Biochemist: The target is the polymerase beta nucleotidyltransferase domain-containing protein from uncultured Candidatus Thioglobus sp.

Its sequence: MRISPEMRQYFKSACQNVEDKAFLFGSRANDSKRGGDIDVFILSNKHYDSDTVRTIRAKFMQKFGWQKLDLINWTFDEKNTFKDLVMDEAIEL

The starting minibinder: QRERIREALKKAESIFDRFEEIFEQYEATKPPDDEETEQYREMLEDIKEEFEEFYEEIEQSGDEDLRNSMVRFLRTQIDTMDDGIEFIQ

Predicted structure:
């Protein structure tokens, strides 16, 4: 896993509820040759509203500078093929 | 189906990579003059518009799994592009 301790803590603290979990996926989860994009998803019991997700991204950019951040919120129960693909290789933060 | 999701992800990545490349060129030319800044902004806006057309294509898809898989992710990418354009003076 290739993410700074500061970024890791940021996403963990960005979870809105105690039971929520943050995961890294994509190139940084799989120790790619380059750092590449930051790909994170947060699991929760209910979808966050769009303003919440937007705020998490905006504050990330303020703290770490603009960069490609793939931030997704899914519920624990929801099922779709993209979630299935990323869950196979995701690493909990 | 996984193939359709992988194809959609690859197309989104391709468009976003072009956005990121232009943004990096802008960063490398600091401080740009007003004309250069406007040119970079226009290029980024054009790429974002291409991405938004792709977003609409997915959103209007008859494939429910493709929409459920991709729409939230693509929206986040558009928001990131908006933030990048706002970083440009």
């Amino acid at each position: 896993m290739r993410i700074s301790p500061e970024m890791r803590q940021y996403f963990k603290s960005a979870c809105q509820n105690v039971e929520d979990k943050a995961f890294l996926f994509g190139s940084r989860a799989n120790d790619s040759k380059r750092g590449g994009d930051i790909d994170v998803f947060i699991l929760s019991n209910k979808h966050y509203d769009s303003d919440t997700v937007r705020t998490i991204r905006a504050k990330f950019m303020q703290k770490f500078g603009w960069q490609k951040l793939d931030l997704i919120n899914w519920t624990f129960d929801e099922k779709n093929t993209f979630k299935d693909l990323v869950m196979d290789e995701a690493i909990e933060l | 189906q996984r193939e359709r999701i992988r194809e959609a992800l690859k197309k989104a990545e391709s468009i976003f990579d072009r956005f990121e490349e232009i943004f990096e060129q802008y960063e490398a030319t600091k401080p740009p003059d007003d004309e250069e800044t406007e040119q970079y902004r226009e290029m980024l806006e054009d790429i974002k518009e291409e991405f938004e057309e792709f977003y609409e294509e997915i959103e209007q898809s008859g494939d429910e799994d493709l929409r459920n898989s991709m729409v939230r992710f693509l929206r986040t990418q558009i928001d990131t592009m908006d933030d990048g354009i706002e970083f440009i003076q």

Structural biologist: Every structure and binding outcome here is a computed prediction, not a measurement.

Biochemist: Is the I5Q+D83E variant going to bind the target worse?

Structural biologist: Yes, worse in the prediction, so the starting design remains the incumbent. In helix 1, the binder's Ile5 lies against target Thr81, Phe82 and Leu85, and the more polar glutamine loses Leu85. In helix 3, Glu83 keeps the aspartate's salt bridge to target Arg57. Binder Ser69 also loses its hydrogen bonds to the target, and either mutation could be responsible.

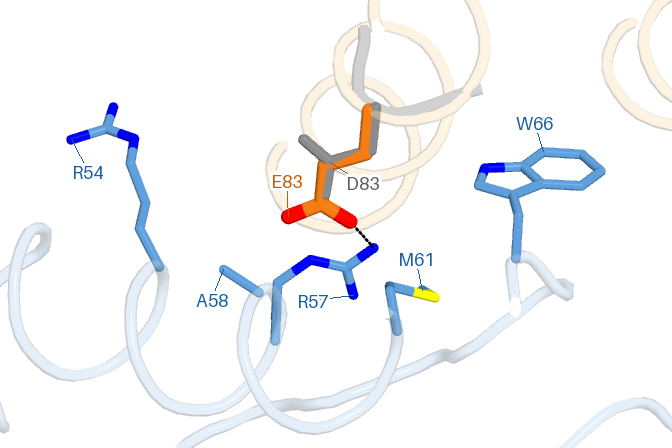
D83E near target Arg54, Arg57 and Trp66, with the old side chain gray, the new one orange and target residues blue. Dashes in these pictures mark polar contacts in a single prediction; the discussion ignores those that don't recur across predictions.

Biochemist: Is R2H+S69Y predicted to improve on the incumbent?

Structural biologist: No, it is a large step backward. Binder Arg2 normally rests on target Thr81 and Leu85, while binder Ser69 hydrogen-bonds to target Asn80 and the backbone of Thr81 and Phe82. Tyrosine may be too bulky there, but the variant cannot be placed reliably on the target, leaving its contacts unknown.

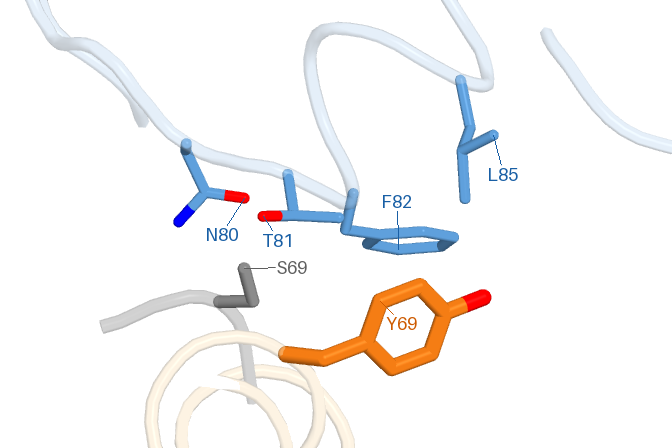
S69Y beside target Asn80, Thr81 and Phe82.

Biochemist: Tell me whether Q1S+D65L affects binding.

Structural biologist: It seems to: predicted binding weakens. The binder's first residue only grazes the target, and loses even that as serine. In helix 3, Asp65 hydrogen-bonds to the side chain and backbone of target Thr81, whereas leucine can only lean against it. Losing those bonds is the likelier cost.

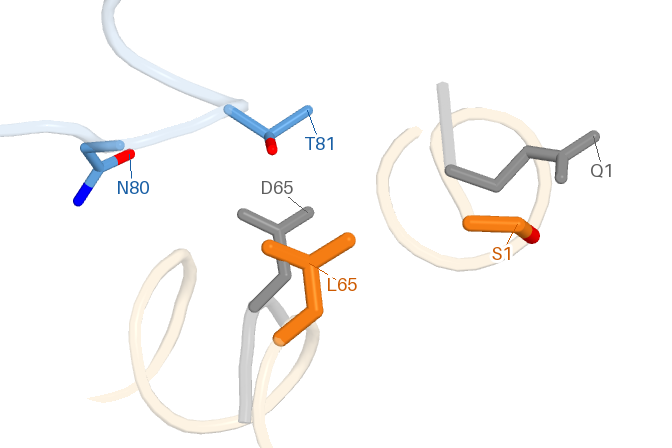
D65L and Q1S with target Asn80 and Thr81.

Biochemist: How should F19Y+F73Y rank against the incumbent?

Structural biologist: Level with it in predicted binding, so neither mutation is kept. As tyrosines, binder residue 19 still touches target Trp66, and binder residue 73 still sits against target Asp70, Ile72 and Phe82. The rings apparently do the same work with or without hydroxyls.

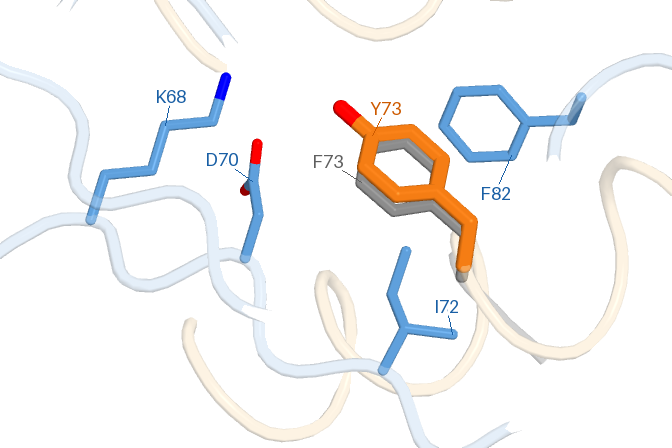
F73Y among target Lys68, Asp70, Ile72 and Phe82.

Biochemist: Does F23A+R72Y strengthen binding?

Structural biologist: No, modelled binding gets weaker. Binder residue 23 still meets target Trp66, though alanine offers much less surface. In helix 3, Arg72 lies against target His47 and hydrogen-bonds to it, while tyrosine contacts target Ile72 instead. Binder Thr76 also loses its hold on target Leu71. The two mutations' effects cannot be separated.

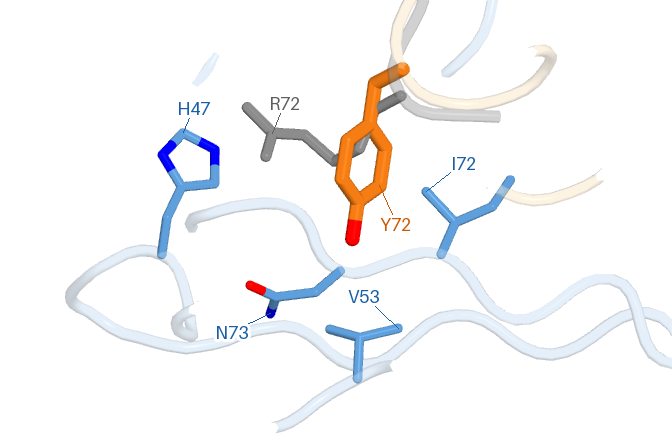
R72Y with target His47, Ile72 and Asn73.

Biochemist: Is E20W+T76Y expected to increase affinity?

Structural biologist: Yes, a large increase is expected, and this variant becomes the incumbent. In helix 1, Glu20 touches target Lys68 but sits near the like-charged target Asp37. Tryptophan removes that charge and spreads across target Met61, Trp66, Gln67 and Lys68. In helix 3, Tyr76 trades threonine's hydrogen bond to the backbone of target Leu71 for packing against target Val53 and Ile72. Binder Arg72 also gains a bond to the backbone of target Asn73. Less repulsion and more buried nonpolar surface plausibly explain the gain, though neither mutation can take sole credit.

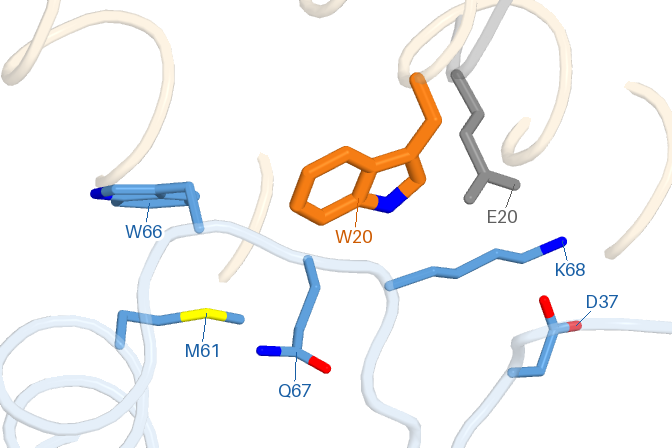
E20W with target Asp37, Met61, Trp66, Gln67 and Lys68.

Biochemist: Is F16Q+W20K going to bind worse?

Structural biologist: Yes, far worse by prediction. Binder residue 16 still contacts target Lys68 as glutamine, but Lys20 gives up the tryptophan's whole patch and merely brushes target Asp37. That suggests a complementary charge is no substitute for broad packing, although losing the binder's Phe16 ring may contribute.

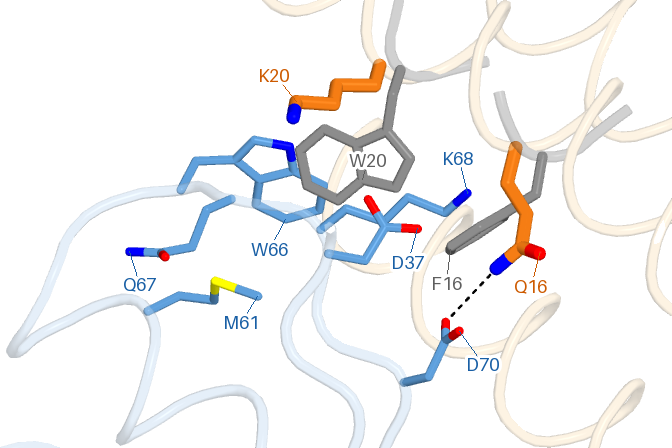
W20K and F16Q near target Asp37, Trp66 and Lys68.

Biochemist: Is E27Q+D65N predicted to be an improvement?

Structural biologist: Yes, an improvement, and both mutations join the incumbent. Binder residue 27, in helix 1, only skims target Trp66 before and after, and binder Asn65 keeps the hydrogen bond to target Thr81. The contacts don't explain the gain; some elsewhere even disappear. Removing negative charge may help, but that is conjecture.

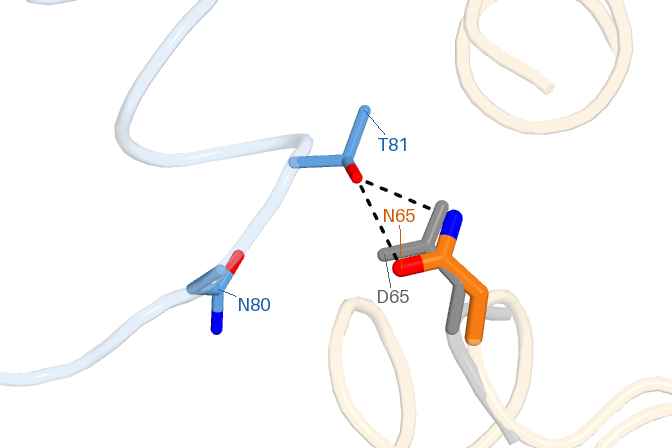
D65N beside target Asn80 and Thr81.

Biochemist: Tell me whether T37V+F73Y affects binding.

Structural biologist: It doesn't appear to in the prediction, so the incumbent stays. Binder residue 37, in helix 2, has no lasting contact with the target either way. Binder Tyr73 retains the phenylalanine's packing and adds a hydrogen bond to target Asp70, which may only repay the cost of taking polar groups out of water.

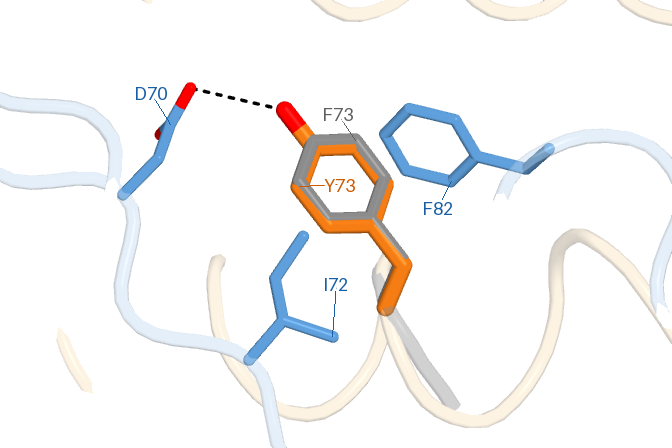
F73Y with target Asp70, Ile72 and Phe82.

Biochemist: Where should W20S+R72T rank against the incumbent?

Structural biologist: Far below it in computed binding. Binder Ser20 hardly reaches target Lys68 and loses the rest of the tryptophan's patch. Binder Thr72 loses the arginine's bonds to target His47 and Asn73. Both replacements are probably too short, though their shares of the damage are unknown.

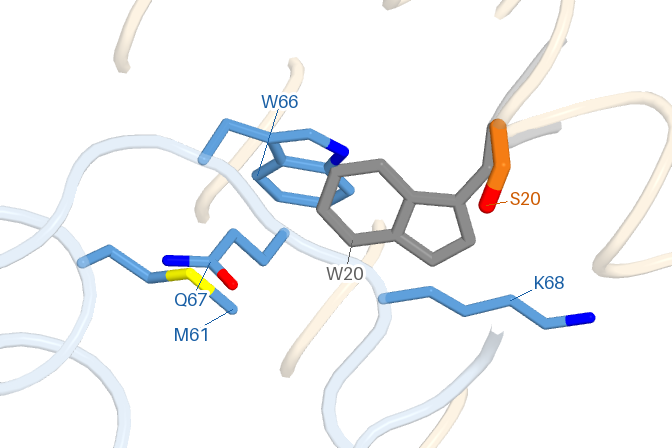
W20S with target Met61, Trp66, Gln67 and Lys68.

Biochemist: Does I5V+D79S strengthen binding?

Structural biologist: No, predicted binding stays about the same, and the incumbent stands. Binder Val5 keeps target Thr81 and Phe82 but loses Leu85. In helix 3, Ser79 exchanges the aspartate's salt bridge with target Arg54 for a hydrogen bond to target Arg57. Binder Asp83 gains a salt bridge to that same Arg57, perhaps compensating.

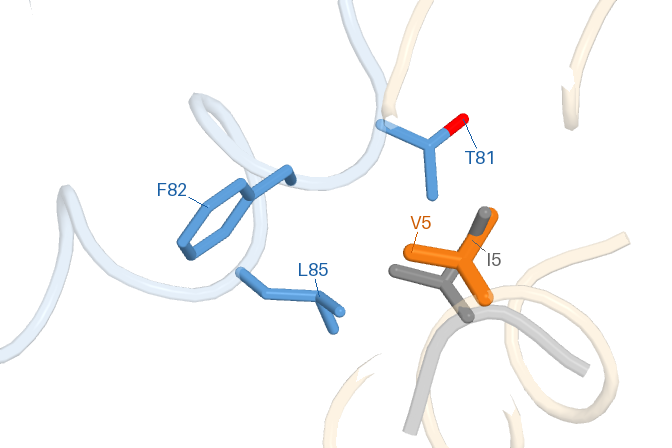
I5V near target Thr81, Phe82 and Leu85.

Biochemist: Is G84A+F87Q expected to raise affinity?

Structural biologist: No, no change is expected, and neither is adopted. Near the end of helix 3, Ala84 rests on target Trp66, which glycine scarcely reaches, and Gln87 contacts it just as phenylalanine does. That contact apparently doesn't require an aromatic partner.

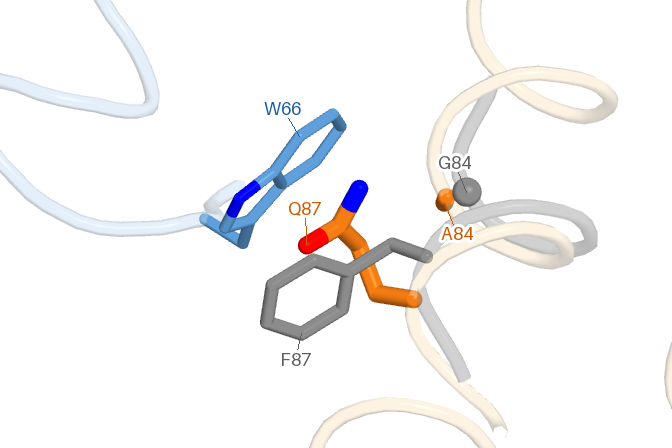
F87Q and G84A beside target Trp66.

Biochemist: Is R75E+Q77K going to bind worse?

Structural biologist: No, about equally in the model, leaving the incumbent in place. Binder residue 75 makes no stable target contact with either charge. Also in helix 3, Lys77 turns glutamine's hydrogen bond with target Asp70 into a salt bridge. Any benefit may be offset as binder Phe16 loses target Lys68 and binder Trp20 loses target Met61.

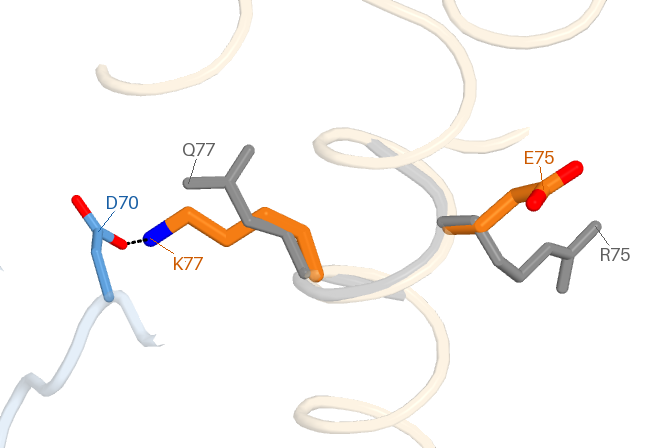
Q77K and R75E with target Asp70.

Biochemist: Is F73Y+F87Q predicted to improve on the incumbent?

Structural biologist: No, it is roughly equal and isn't carried forward. Binder Tyr73 again adds a hydrogen bond to target Asp70, and binder Gln87 preserves the contact with target Trp66. Both behave as they do in their earlier pairings.

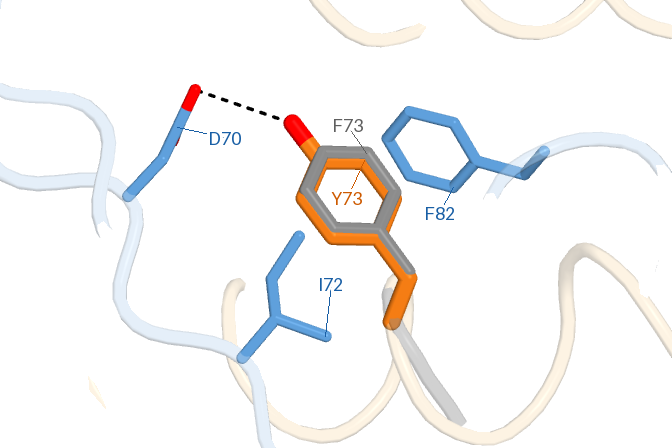
F73Y beside target Asp70, Ile72 and Phe82.

Biochemist: Tell me whether Q77Y+F87P affects binding.

Structural biologist: It seems to: computed binding weakens. Binder Tyr77 loses glutamine's hydrogen bond and only grazes target Asp70, while binder Pro87 lets go of target Trp66. Proline also lacks the backbone amide hydrogen that a helix uses, so it may fray the end of helix 3. Either mutation could account for the decline.

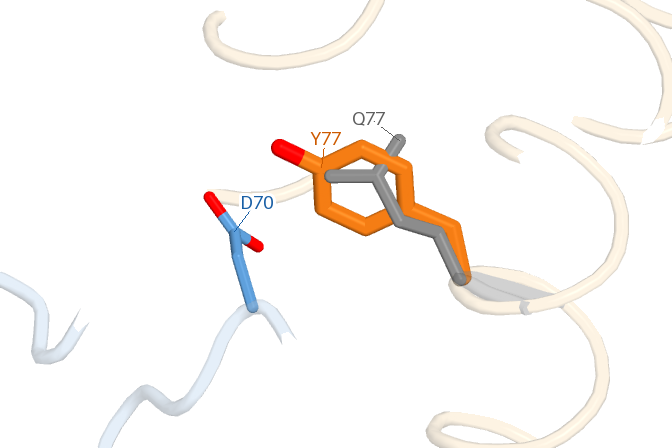
Q77Y near target Asp70.

Biochemist: How should Q77K+F87Q be ranked?

Structural biologist: Level with the incumbent, as predicted binding goes. Binder Lys77 again replaces a hydrogen bond with a salt bridge to target Asp70, and binder Gln87 stays against target Trp66. The same packing losses at binder Phe16 and Trp20 recur, suggesting that they come with the lysine.

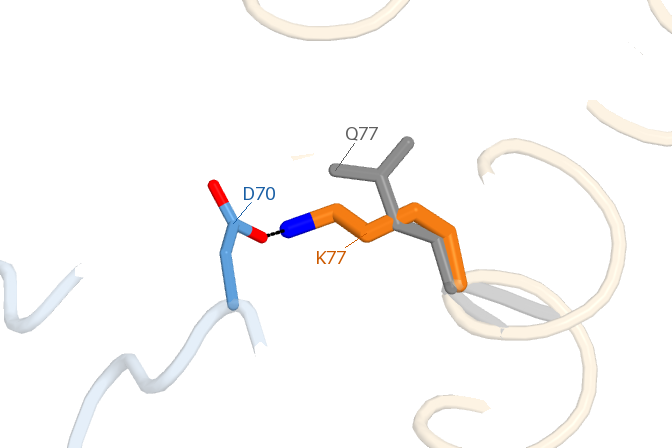
Q77K beside target Asp70.

Biochemist: Which design is best overall?

Structural biologist: The incumbent carrying E20W+E27Q+D65N+T76Y, which is predicted to bind far better than the start, with a confidently modelled interface.

Its sequence: QRERIREALKKAESIFDRFWEIFEQYQATKPPDDEETEQYREMLEDIKEEFEEFYEEIEQSGDENLRNSMVRFLRYQIDTMDDGIEFIQ

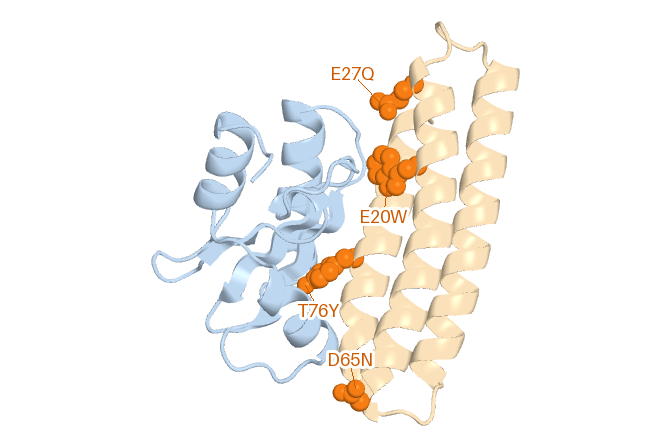
The final complex, with the target pale blue, the binder pale orange and side chains that differ from the start as orange spheres.

Biochemist: What does this target want from a binder?

Structural biologist: The predictions favor large aromatic side chains on binder helices 1 and 3. Trp20 covers the target's Met61 and its Trp66 to Lys68 loop, Tyr76 meets target Val53 and Ile72, and phenylalanine or tyrosine at 73 sits against target Asp70, Ile72 and Phe82. Nonpolar binder residues 5 and 9 also cover that Phe82.

Around this packing, they favor polar partners on the binder: asparagine at 65 and a small serine at 69 for target Thr81, a long arginine at 72 for target His47 and Asn73, and glutamine or lysine at 77 for target Asp70. Binder Asp79, Thr80 and Asp83 face target Arg54 and Arg57, with serine tolerated at 79. Binder position 87 accepts phenylalanine or glutamine.

Because the mutations come in pairs, the warnings are inferences. The predictions most strongly disfavor variants that replace the binder's Trp20 with lysine or serine, or that put tyrosine at 69 alongside histidine at 2. They also disfavor those that replace Arg72, strip hydrogen bonding from 65, pair tyrosine at 77 with proline at 87, or pair glutamine at 5 with glutamate at 83. An added hydrogen bond or salt bridge to target Asp70 brings no clear predicted gain, whereas the largest gain accompanies broader aromatic packing and the removal of an acidic side chain beside target Asp37.